User: The target is the Gag P30 domain-containing core shell protein of Chiloscyllium punctatum: MVILGIKEAAPRSQNFVKSFEVRQEKDETPSAFLKRLKEATRKYSGMDPDNPLAEGLLKVQFVTKSWPDIQKKLQKLDGWSERQMEELLREAQKVYVKRED

The starting design is a 92-residue minibinder: MRRKRRRIKRLLRRIRAILREPRSNYREFIRRLIDAFSELAEHTDNPEIRALARFILRQLKEFRDTDPSFEFVRGFVRQLLRLLEFLQEASQ

Predicted structure:
Amino acid sequence: MVILGIKEAAPRSQNFVKSFEVRQEKDETPSAFLKRLKEATRKYSGMDPDNPLAEGLLKVQFVTKSWPDIQKKLQKLDGWSERQMEELLREAQKVYVKRED
Amino acid sequence: MRRKRRRIKRLLRRIRAILREPRSNYREFIRRLIDAFSELAEHTDNPEIRALARFILRQLKEFRDTDPSFEFVRGFVRQLLRLLEFLQEASQ
């Protein structure tokens, strides 16, 4: 259990769902999108993005707020919510690179 | 106060039980989750839990239209349930 990071961040509690307003933007790479999600999580929930609870939240946000074709790819991964974020990012990047054409 | 905290804990346990049940009907699974999160949003005194429950409700209602897989919805709810459980433990 990781408690210290949450206490240190002492968030303004009514704002954490604002991190769910972040969506992947038109020209944004999946990596840049994930960076903004981590920043939003820290800002609005006060959790360190490396906190296991924050990581689970980030996975949900990443999968549900990415572009629709990336979402479809990630939905097909067995146990998507239990995979490492790095795996989800790699799969999203594969879709992203193909679209740049 | 103390009775409301016990009620919230029971609601969270009910949601966890819904997630563990063998899948028999996707529409019923979604309906039961919506009912449980609606009750959670209505009865919690914690504004963070209320806000998160309302967010989850919005997503579940959208899932009725977009029809994602059972495993996608389970993963979505399971991850957010962990956060709800943490918020409940951290609250007074």

Where do they meet?

Reply: Binder helix 3 lies against the target's F16, V17 and F20. Helix 4 covers a largely nonpolar stretch including L53, L57, V60, V63 and W80. All structures and binding changes here are computed, with no measurement to confirm them.

User: Does E71L+R82H in the binder strengthen binding?

Reply: No, predicted binding gets weaker, so the starting design stays. Binder position 71 still grazes target W80 and now D78 too, while 82 still just brushes L53. Such faint contacts don't explain the loss.

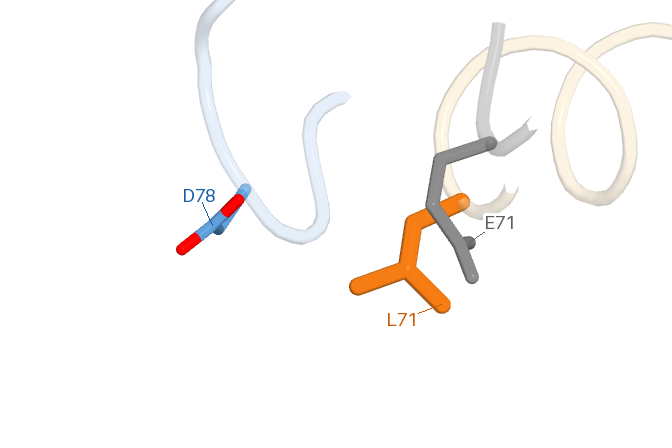
E71L near target D78, with the old side chain gray, the new one orange and target residues blue. In every panel, a dashed line is a polar contact in that particular model; the description keeps to bonds found in a majority of the models.

User: Say whether E48T raises binding.

Reply: It doesn't; predicted binding is flat. The shorter threonine rests on target S13 instead of F16, and binder A51 leaves V17. A new hydrogen bond from binder Q79 to the target's S81 backbone may compensate.

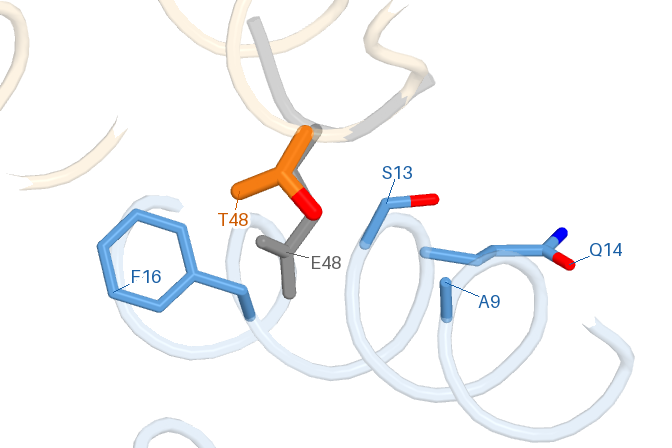
E48T with target A9, S13, Q14 and F16.

User: How does L52N+L83K+F86L stack up against the best design so far?

Reply: Far behind it, with no reliable docking predicted. Binder L52 originally meets target F16 and F20, L83 meets L57, and F86 meets L53. Putting polar groups on this greasy surface is probably costly, though the edits can't be separated.

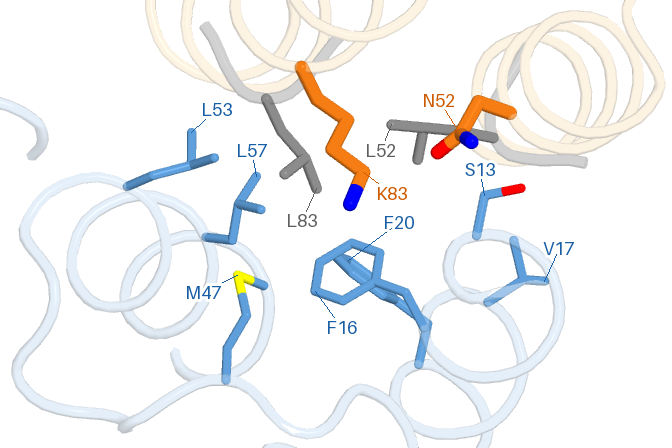
L83K and L52N with target F16, F20, L57 and nearby residues.

User: Is R78N harmful or helpful to the complex?

Reply: Neither; it is predicted to be roughly neutral. The arginine only skims target E82 and the asparagine has no lasting contact, so little seems to be at stake.

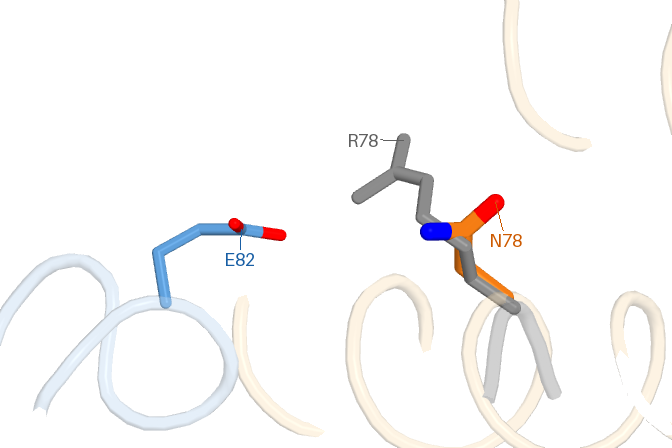
R78N near target E82.

User: Evaluate P47F+L83Q: better binder, worse or equivalent?

Reply: Worse, by prediction. Binder F47 gains contact with target S13, but Q83 merely brushes M47, L53 and L57, where leucine sits firmly on L57. That looser nonpolar packing is a plausible cause.

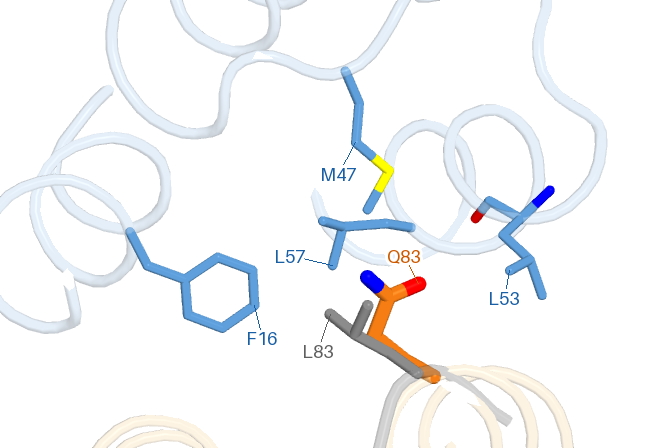
L83Q with target F16, M47, L53 and L57.

User: Does L52A+L83R+L87Q strengthen binding?

Reply: No, predicted binding stays about the same, though the binder shifts. Its A52 moves from target F16 and F20 to L53, and position 87 leaves F16. Binder R83 forms a salt bridge with E55 and a hydrogen bond to the P52 backbone, but nears the like charge of K59. The new contacts may offset the lost packing.

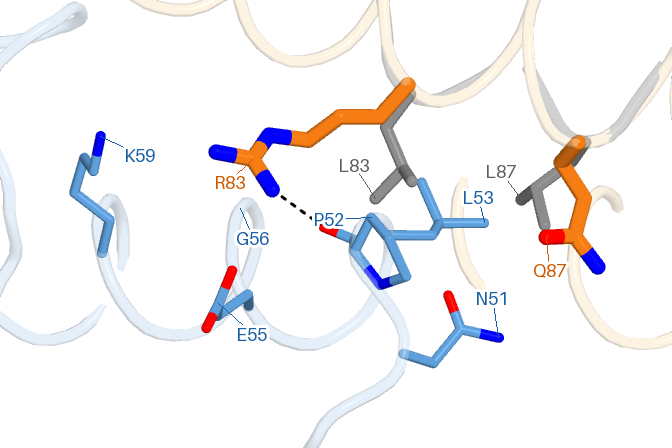
L83R and L87Q with target N51, P52, E55 and K59, the old binder laid onto the new pose.

User: Say whether L83K alone raises binding.

Reply: It doesn't; it lowers predicted binding. The lysine gives up target L57, only grazes S45 and L53, and finds no salt bridge like the arginine's. Binder contacts with F16 and V17 also slip. Apparently nothing repays the loss of leucine.

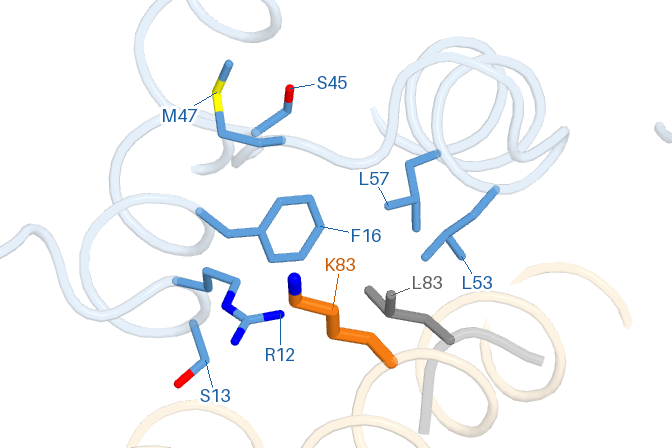
L83K with target F16, S45, L53 and L57.

User: How does E71D+L83E compare with the best design so far?

Reply: It is predicted to fall behind. Binder D71 gains a hydrogen bond to the target's G79 backbone. E83 still lies on L57, but holding a charge against that nonpolar side chain probably costs hydration.

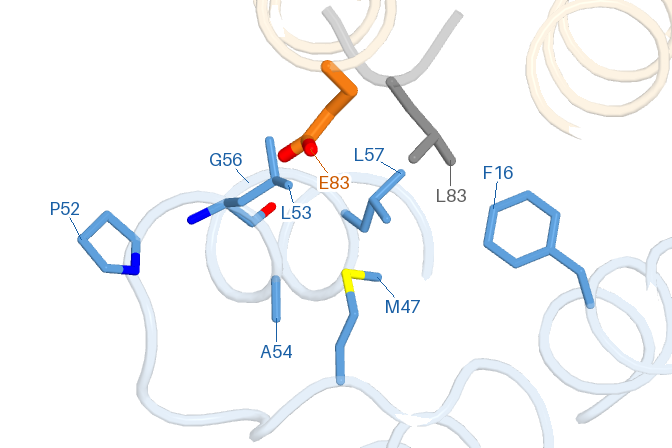
L83E with target L57 and its neighbours, including M47 and L53.

User: Is E48L+F76D+F86S harmful or helpful?

Reply: Very harmful in the prediction, which finds no dependable arrangement. Binder F76 normally covers target V60 and T64, and F86 covers L53. Replacing both rings with small polar groups may be the trouble, but E48L, beside target F16, isn't isolated from them.

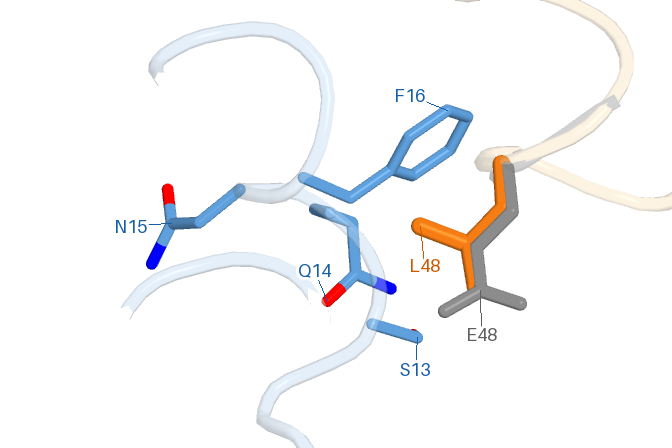
E48L with target S13, Q14, N15 and F16, the variant laid onto the earlier design's pose.

User: Evaluate P47E+L52V: better, worse or equivalent?

Reply: Predicted to be equivalent, so the starting design still stands. Neither new residue holds a target contact. Binder position 52 lets go of F16 and F20, but binder L83 picks up F16, perhaps making up for it.

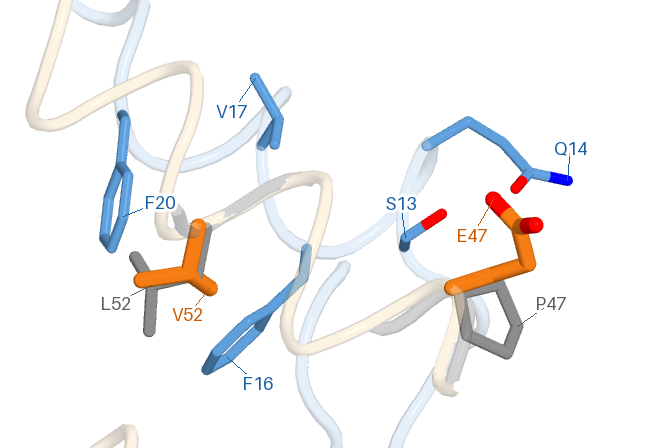
L52V and P47E with target S13, Q14, F16, V17 and F20.

User: Does E48N+Q79H strengthen binding?

Reply: Yes, predicted binding strengthens, making this the best design so far. Binder N48 stays on target F16 without glutamate's charge. H79 keeps glutamine's contacts with G56, V60 and S81 and adds a hydrogen bond to the S81 backbone. Binder F55 also reaches V60 and K65. Either edit could be responsible.

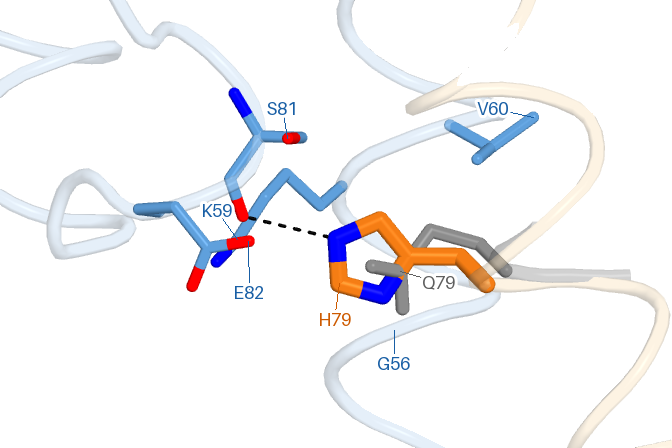
Q79H with target G56, K59, V60, S81 and E82.

User: Say whether adding F72L raises binding.

Reply: It doesn't; it lowers predicted binding sharply. The phenylalanine lies against target V63, Q75 and W80, whereas leucine reaches only Q71 and Q75. New backbone hydrogen bonds don't rescue it, suggesting that this spot needs the broad ring.

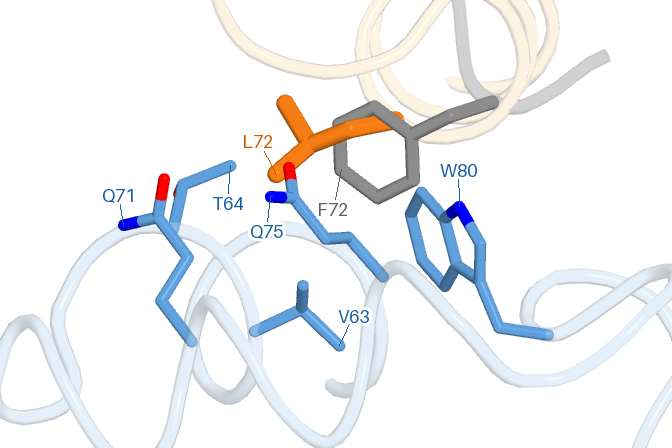
F72L with target V63, T64, Q71, Q75 and W80.

User: How does E62K+F86W stack up against the best design so far?

Reply: Roughly level in predicted binding, so neither edit is kept. Binder W86 extends beyond target L53 to A9, A10, P11 and M47. K62, however, brings a positive charge near target R23, so the effects may cancel.

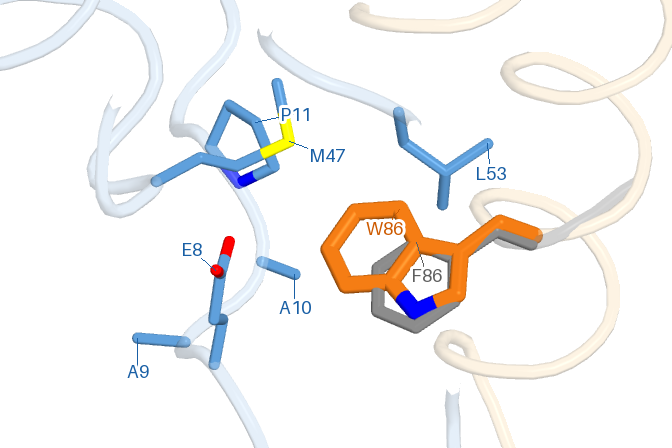
F86W with target A9, A10, P11, M47 and L53.

User: Is R23H+L52V+F76M harmful or helpful?

Reply: Helpful, by prediction, and it becomes the best design so far. Binder position 23 stays clear of the target. V52 touches F16 as well as F20, and flexible M76 keeps V60 and W80 while releasing T64. Binder A51, L83 and L87 also settle on F16. Closer packing there may explain the gain, but L52V brings none in the earlier pairing, so no single edit earns the credit.

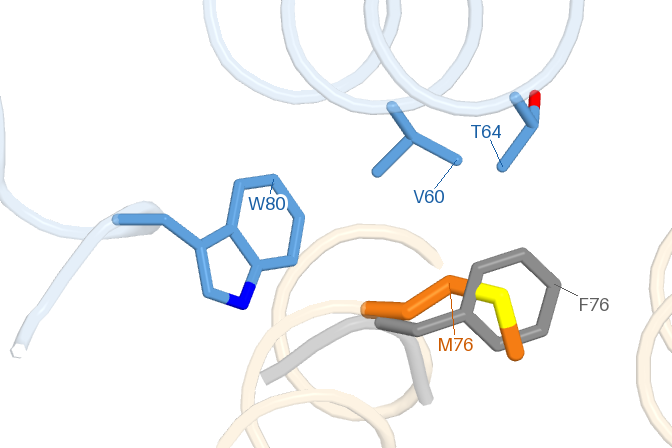
F76M with target V60, T64 and W80.

User: Evaluate N48F+F72Y+F86I: better, worse or equivalent?

Reply: Far worse in predicted binding. Binder F48 adds target A10 and P11, and I86 stays on L53. Y72 keeps the ring contacts but loses a backbone hydrogen bond to W80, while binder L83 and L87 leave F16. Extra bulk at 48 or the hydroxyl at 72 might disturb the fit.

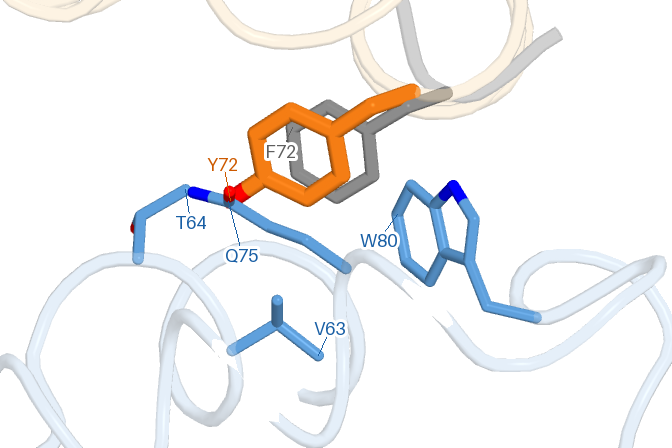
F72Y with target V63, T64, Q75 and W80.

User: Does F63Y strengthen binding?

Reply: Yes, predicted binding strengthens, and the edit is kept. Tyrosine grazes target T64 as well as Q75, and binder P68 comes to rest on Q75, though contacts with V17 and F16 are lost elsewhere. A hydroxyl may suit this polar edge, but the contacts don't clearly explain the gain.

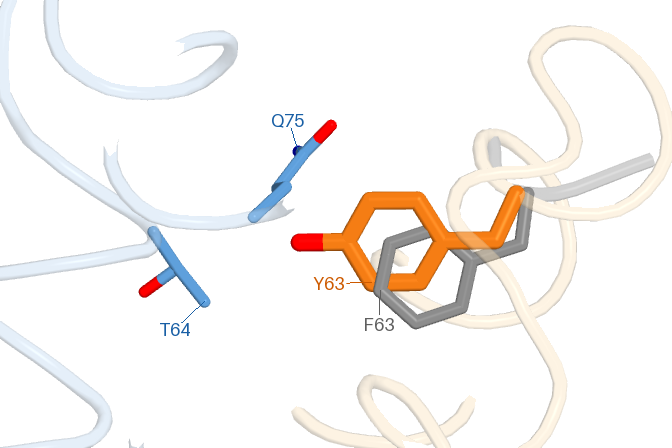
F63Y with target T64 and Q75.

User: Which design is best overall?

Reply: The one carrying R23H+E48N+L52V+F63Y+F76M+Q79H, predicted to bind far better than the start: MRRKRRRIKRLLRRIRAILREPHSNYREFIRRLIDAFSELAEHTDNPNIRAVARFILRQLKEYRDTDPSFEFVRGMVRHLLRLLEFLQEASQ

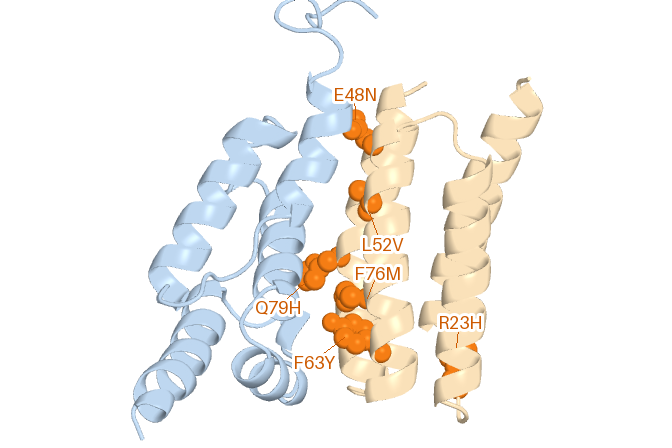
The final complex, with the target pale blue, the binder pale orange and side chains that differ from the start as orange spheres.

User: What does this target want from a binder?

Reply: The predictions favor nonpolar cover for its nonpolar surface. That means phenylalanine at binder 72 against target V63 and W80, leucine at 83 against L57, and methionine or phenylalanine at 76 over V60. Binder V52 and F55 cover the F16 and F20 patch, L80 meets L57 and V60, and a ring at 86 suits L53.

Toward the edges, they favor uncharged polar side chains: tyrosine at 63 and, as a pair, asparagine at 48 and histidine at 79, which bonds to the target's S81 backbone.

They argue against shrinking F72 to leucine, making several core positions polar at once, or putting a polar or charged residue at 83, where only arginine breaks even, with other edits and a shifted pose.